User: How does a binder fit a surface where charged side chains, greasy patches and exposed backbone lie close together? The target is a bacterial SUF system NifU family Fe-S cluster assembly protein, and the binder is a nanobody.

Target sequence: MSDELYRATILEYNREPRNFRTLENATHVAHGLNPLCGDDYHVYLRVEDGVVQEASFDGHGCAISKASASMMTLELKGKTIAEAKALFARFHGMLTEKADLSDDLGRLNVFSGVWKYPERVKCASLAWHAMDSALQGKETASTE

Starting nanobody: EVQLVESGGGLVQAGGSLRLSCVASGIDVSDSFLAWYRQPPGNERDWVATIDPNGTYYADSVKGRFTVSRDNAKNTLYLQMNSLEPEDTATYYCWDELDFIWGQGTLVTVSS

Modelled complex:
Amino acid sequence: MSDELYRATILEYNREPRNFRTLENATHVAHGLNPLCGDDYHVYLRVEDGVVQEASFDGHGCAISKASASMMTLELKGKTIAEAKALFARFHGMLTEKADLSDDLGRLNVFSGVWKYPERVKCASLAWHAMDSALQGKETASTE
Amino acid sequence: EVQLVESGGGLVQAGGSLRLSCVASGIDVSDSFLAWYRQPPGNERDWVATIDPNGTYYADSVKGRFTVSRDNAKNTLYLQMNSLEPEDTATYYCWDELDFIWGQGTLVTVSS
């Protein structure tokens, strides 16, 4: 049942990626690489007064990473830097350990089974690591 | 059950061409996220090419020489490999991203 929703979500965001474009007025940019899967994304943020006004990404990669990146860009809009980092910490926690579903994660809960598969964790988290690096002023992120 | 079966590997001289096939069952190639990987002897698996709804993508080492495509009627993914080099010697695998399923591989040997 959760596998069916997971698959449908991955398909949706690969057929219609969200914010899948460059962002000319980006204030923060980082490059995300996952050598195991050939994932190669840039994440773009426009941050004004400590709030993420726009988030986008471009590049290529596996279906899981593209879906996660799409959902990330939707979730980041309107969040402060602190809120964005807190959301990433909660999401990453779910990806790496068996956990109960969280209302705070909303649709991101479809990734709750990913902790069983380390390669999926890397794919699912890549764009989020790039987002975190961009906020720190780093140019490149990779999944551990 | 999802199964992927690769074929088309063999011995070829440098500069030659081969076309690999990956026949799928249990999924539709038209609605799947499939990729080609390769594992050179004694080395780790490397990504080669991906086909998804947004297009086709290639590793830098094969760009311009390899082409991924699919035939929906035969439920088959292809990898056309041209201008082969000895460094292309590897076992080539078809990969299903959503089901986390590998094929069993087909060996390609490129001799000088």

Expert: It has to suit both the shape and the chemistry of a site built mostly from helices and loops. The structures and binding changes discussed here are computational predictions, not observations. Numbering runs sequentially along each chain and follows no antibody scheme. Each step is compared with the baseline, meaning the best design so far.

User: Suppose N54Q is present in CDR2. Does the nanobody become a poorer binder?

Expert: No, it is predicted to be a far better one. N54 hydrogen-bonds to target K66. Glutamine keeps that bond, adds one to the backbone of target N14, and rests against target loop residues P17 and F20. Its extra methylene probably supplies the reach. Binder F33 also gains contact with target I10, and binder L98 with target R7. N54Q joins the baseline.

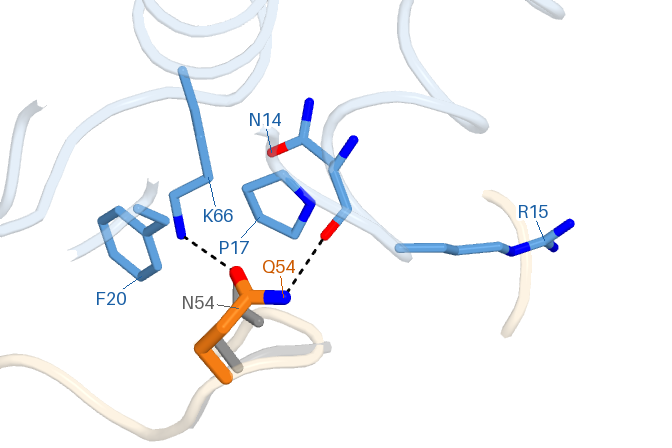
N54Q beside target N14, R15, P17, F20 and K66, with the old side chain gray, the new one orange and target residues blue. Here and below, any dashes link polar atoms that lie close in one sampled model; the discussion ignores those that don't recur across predictions.

User: Is binding gained or reduced with F100M in CDR3?

Expert: Gained, in the prediction. Phenylalanine lies against target Y117, E119 and R120, while methionine meets only Y117 and R120. A flexible chain may settle there more easily than a rigid ring, though the contacts alone do not explain the gain. F100M is carried forward.

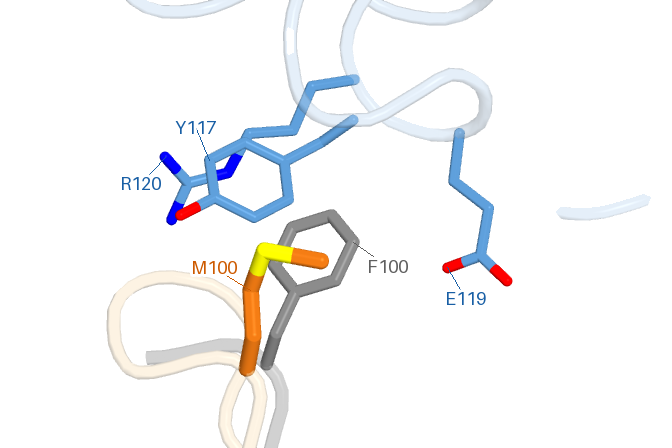
F100M with target Y117, E119 and R120.

User: Does F33P in CDR1 improve complementarity at the interface?

Expert: No, modelled binding is essentially unchanged. The phenyl ring covers target I10, L11, N14 and A63, whereas proline reaches only A63. Other binder residues may compensate: P53 meets target N14, L98 meets target L11, and Q54 hydrogen-bonds to the backbone of target R15. The baseline keeps F33.

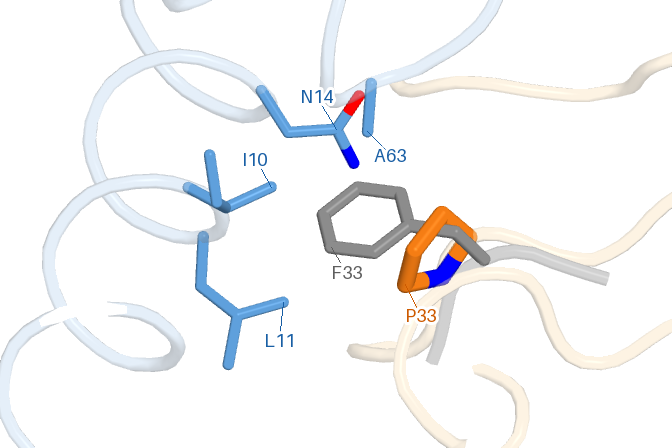
F33P with target I10, L11, N14 and A63.

User: With F33V instead, would you call the result a stronger or weaker binder?

Expert: Neither; its predicted binding is comparable. Valine retains target N14 and A63. The backbones of binder S30 and D31 gain hydrogen bonds to target R15 and R7 respectively, and binder L98 meets target L11. In exchange, binder Y37 loses its bond to the backbone of target L36, and binder E97 loses its hold on target I64. An aromatic ring seems dispensable here, but F33 stays.

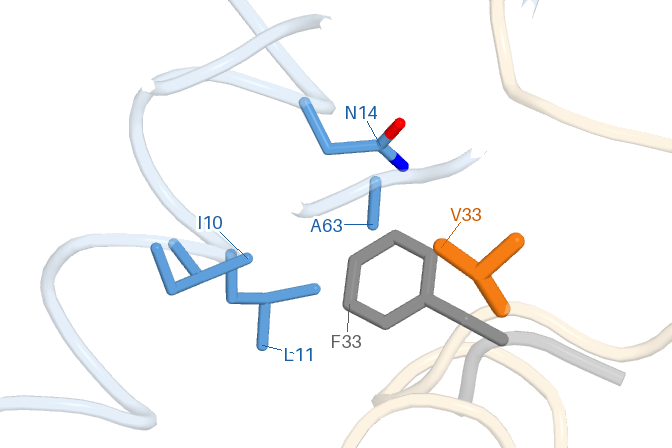
F33V with target I10, L11, N14 and A63.

User: Does the D99K variant, in CDR3, outperform the baseline?

Expert: No, it is predicted to underperform by a wide margin. Aspartate forms a salt bridge with R7 on a target helix. Lysine still touches that arginine but brings a positive charge beside it, so attraction probably turns to repulsion. Binder F33 also loses target I10. D99 stays.

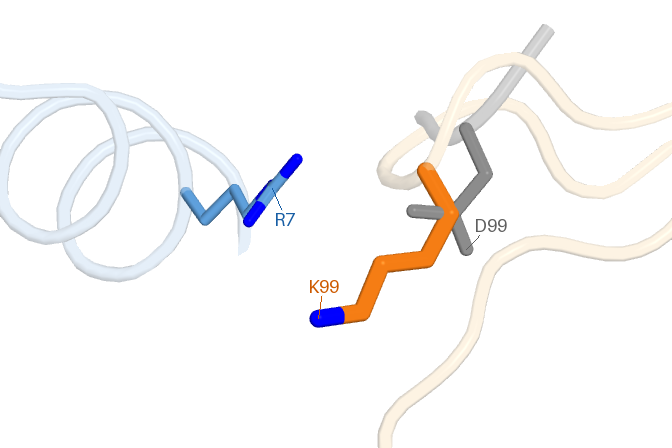
D99K beside target R7.

User: Suppose CDR2 carries D52E. Is that a poorer binder?

Expert: Yes, a far poorer one by prediction. Either acid forms a salt bridge with target K66, but contacts vanish elsewhere: binder D31 and P53 both lose target R15, and binder F33 loses target I10. Fitting in the longer side chain may displace neighbouring parts of the nanobody. The substitution is dropped.

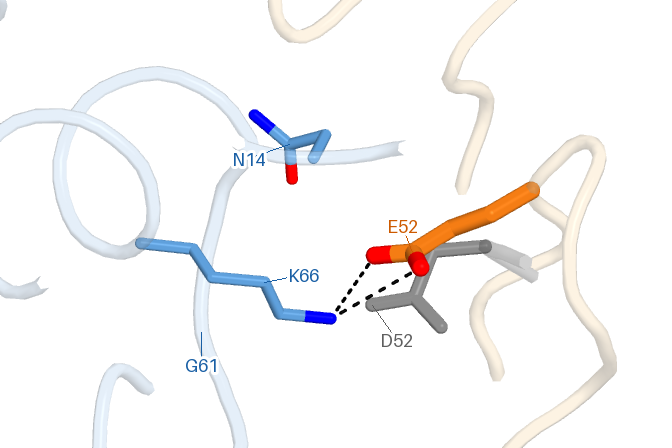
D52E with target N14, G61 and K66.

User: Is binding gained or reduced with D31T in CDR1?

Expert: Neither; computed binding is about the same. The salt bridge from aspartate to target R15 disappears, and threonine only grazes target L11. That ion pair apparently adds little, as can happen when water competes for both charges. Its loss alone is therefore unlikely to explain the previous step. D31 remains.

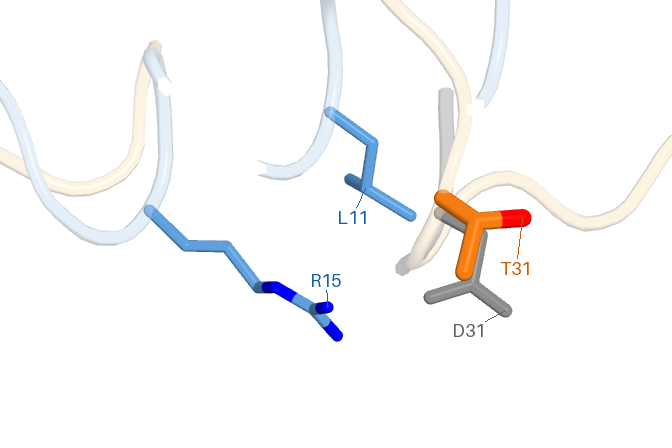
D31T with target L11 and R15.

User: Does P53A in CDR2 make the interface more complementary?

Expert: No, predicted binding holds level. Proline sits against target R15, while alanine just brushes target N14 and R15. Neither proline's contact nor its rigid backbone appears essential. The baseline is unchanged.

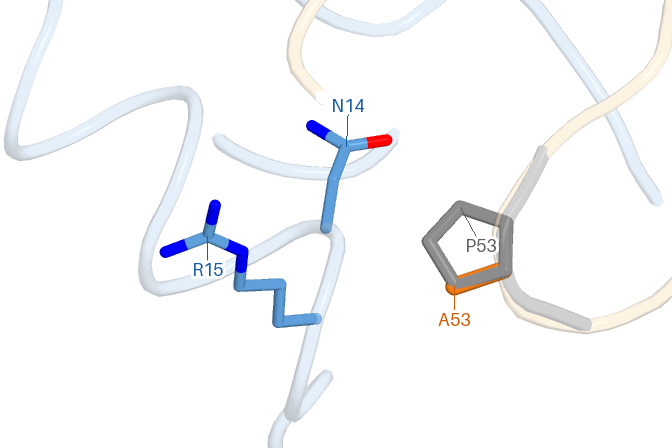
P53A with target N14 and R15.

User: If L98V is made in CDR3, is the binder stronger or weaker?

Expert: Weaker, as modelled. Leucine lies against target R7 and I10, and its backbone hydrogen-bonds to target R120. Valine keeps only R7. Binder F33 also loses target I10, and binder Y37 and E97 lose bonds to the target backbone at L36 and I64. New contacts from binder W95 to target R120 and from binder M100 to target Y6 do not make up the difference. The shorter, beta-branched side chain probably fills this space less well, so L98 stays.

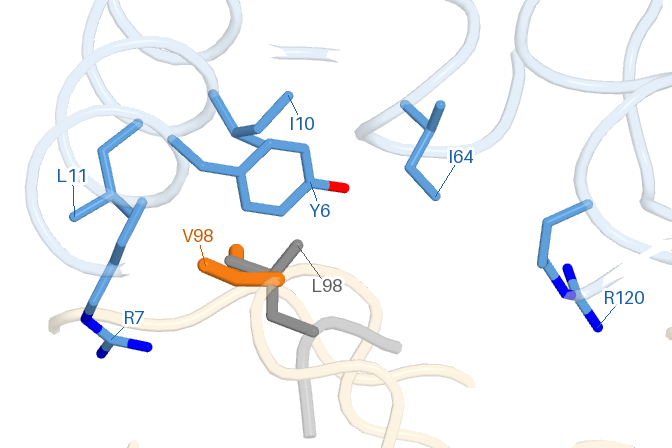
L98V with target Y6, R7, I10, L11, I64 and R120.

User: Does the Q54E variant bind better than the baseline?

Expert: No, it is expected to bind far worse. Glutamate forms a salt bridge with target K66 but gives up glutamine's bond to the target N14 backbone and its contact with target P17 and F20. Unlike an amide, a carboxylate cannot donate a hydrogen bond to a backbone carbonyl. Binder D52 also loses its own bridge to K66, suggesting that the acids compete. Binder F33 and P53 lose target I10 and R15 respectively, although binder Y37 and W95 pick up target R120. Q54 is retained.

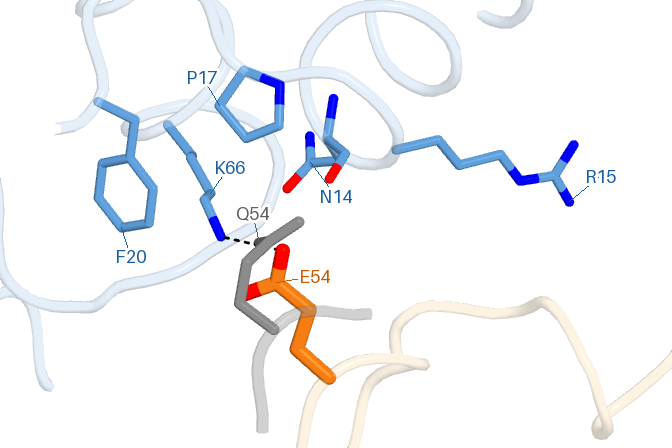
Q54E with target N14, R15, P17, F20 and K66.

User: Suppose S30G is present in CDR1. Does binding suffer?

Expert: No, it is predicted to be about as good as before. Serine only skims target R15, and glycine makes no consistent contact, so this position seems peripheral. The baseline keeps S30.

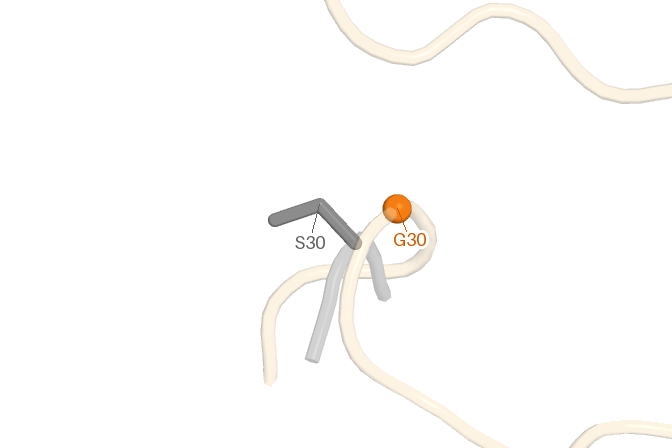
S30G, with no target residue near enough to be drawn.

User: Is binding gained or reduced with E97V in CDR3?

Expert: Greatly reduced, by prediction. Glutamate nestles against target C62, A63 and I64 and hydrogen-bonds to the backbone of A63 and I64. A loop gives way to a helix there, an arrangement that typically leaves NH groups free for a carboxylate. Valine's side chain cannot accept such bonds, a plausible cause, but this variant cannot be placed reliably on the target, so its contacts are unknown. E97 stays.

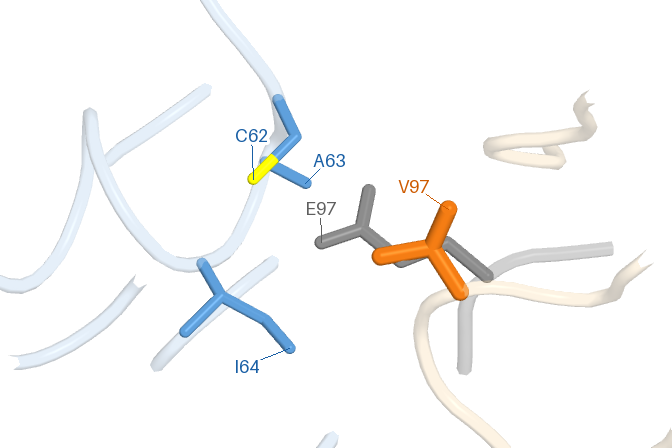
E97V with target C62, A63 and I64.

User: Does D99G improve the fit to the target?

Expert: No, predicted binding worsens. The salt bridge to target R7 is gone, and glycine hardly reaches the arginine. Losing that attraction is the simplest explanation, though glycine may also loosen the loop. The substitution is set aside.

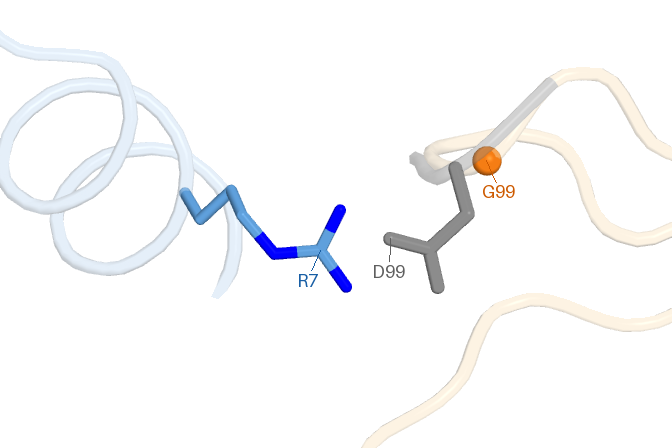
D99G beside target R7.

User: Would you call the D99N variant a stronger or weaker binder?

Expert: Weaker, in the computation. Asparagine has nearly the shape of aspartate, yet the salt bridge to target R7 dwindles to a glancing contact. Binder Y37 also loses its bond to the target L36 backbone. The variants here point to charge: both neutral replacements lower predicted binding, and the positive one lowers it greatly. D99 is kept.

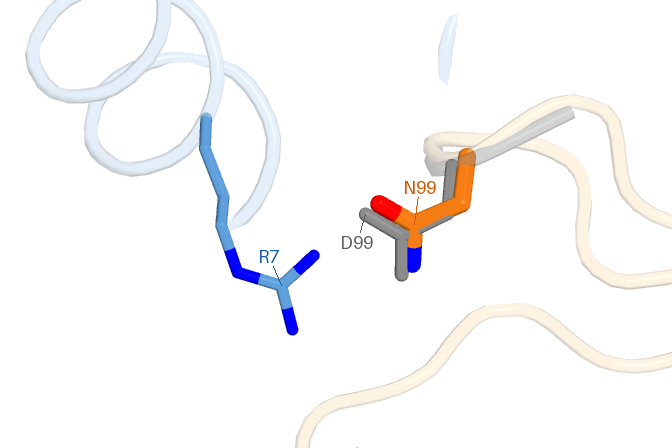
D99N beside target R7.

User: Does the D52N variant outperform the baseline?

Expert: No, its predicted binding falls far short. Asparagine forfeits the salt bridge to target K66 and merely brushes target G61. Binder F33, P53 and Q54 lose target I10, R15 and P17 respectively. Read alongside D52E, this suggests that the position needs both a negative charge and a short side chain. D52 stays.

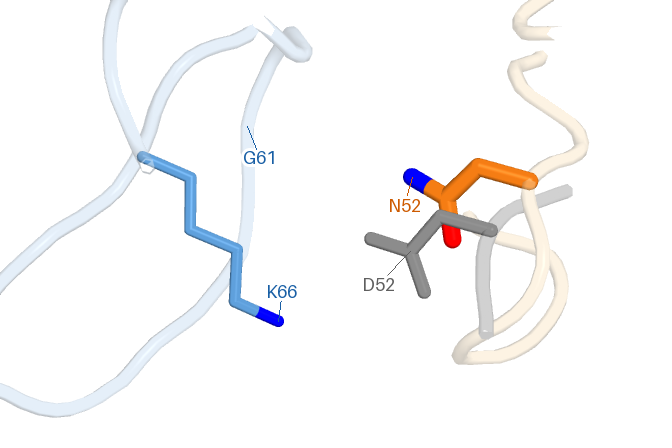
D52N with target G61 and K66.

User: Suppose P53F is introduced. Does the nanobody become a poorer binder?

Expert: No, it is modelled as a better one. Proline meets only target R15, whereas phenylalanine spreads across target L11, N14 and R15. The broad ring probably buries more of this helix face, including the leucine and the arginine's hydrocarbon stem. That fits the neutral P53A result, since proline seems to offer little to lose. P53F enters the baseline.

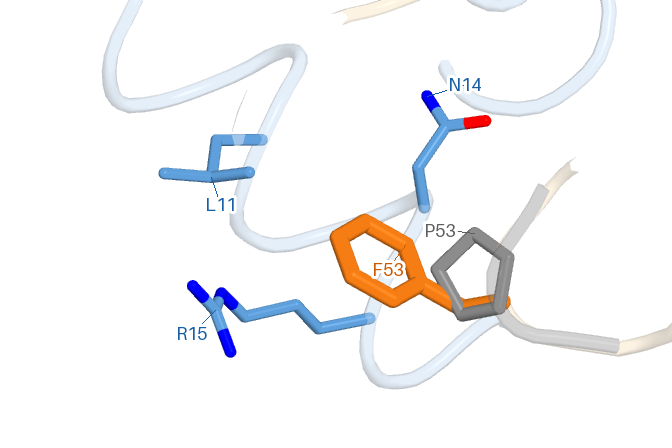
P53F with target L11, N14 and R15.

User: Is binding gained or reduced with Y57L in CDR2?

Expert: Reduced, according to the prediction. Both side chains lie against target loop residue H60, so the contacts do not explain the difference. A flat aromatic ring may suit histidine better than a branched aliphatic chain does. Y57 stays.

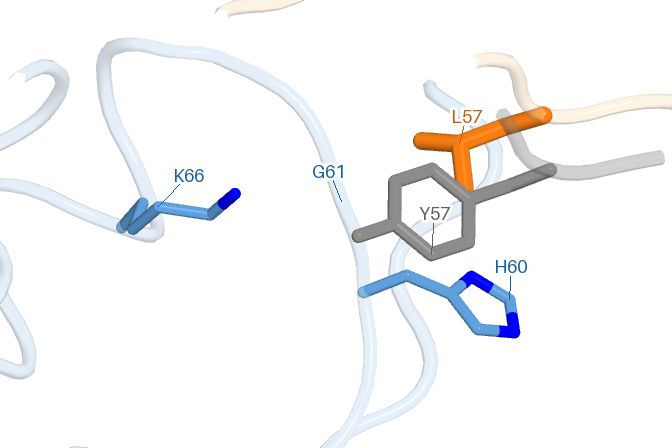
Y57L with target H60, G61 and K66.

User: Which design comes out best overall?

Expert: The nanobody carrying N54Q/F100M/P53F. It is predicted to bind far better than the starting design, and its interface is modelled with confidence.

Final sequence: EVQLVESGGGLVQAGGSLRLSCVASGIDVSDSFLAWYRQPPGNERDWVATIDFQGTYYADSVKGRFTVSRDNAKNTLYLQMNSLEPEDTATYYCWDELDMIWGQGTLVTVSS

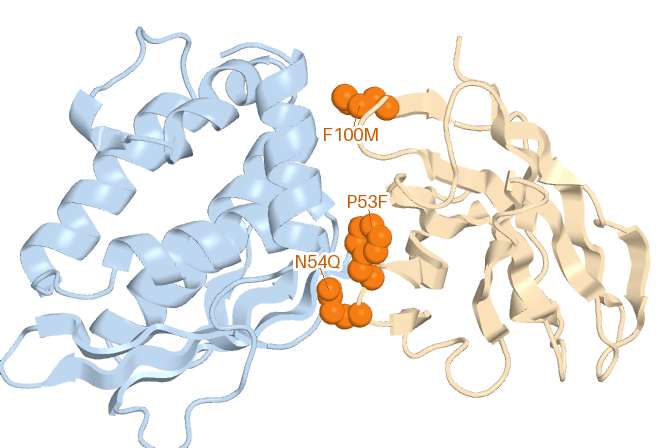
The whole final complex, with the target pale blue, the binder pale orange and the side chains that differ from the start as orange spheres.

User: What does this target want from a binder?

Expert: The predictions favor precisely placed acids on the binder: a short one at D52 for target K66, D99 for target R7, and E97 for the target backbone at A63 and I64, although the evidence there is a single variant with uncertain placement. At binder position 54 they favor a neutral amide long enough to reach target N14, P17 and F20 as well as K66.

Around those polar contacts, they favor a broad ring at binder position 53 over target L11, N14 and R15, and tyrosine at 57 against target H60. In CDR3 they prefer leucine at 98 near target I10, and methionine at 100 against target Y117 and R120. Binder positions 30, 31 and 33 tolerate the substitutions tried, while framework W47, which lies against target C37 and G38, is untested.

The changes to avoid, by these predictions, are neutralizing the acids at binder positions 52, 97 or 99, placing a positive charge beside target R7, lengthening the binder's acid at 52, adding a neighbouring acid at 54, and trading binder L98 or Y57 for the smaller side chains tried.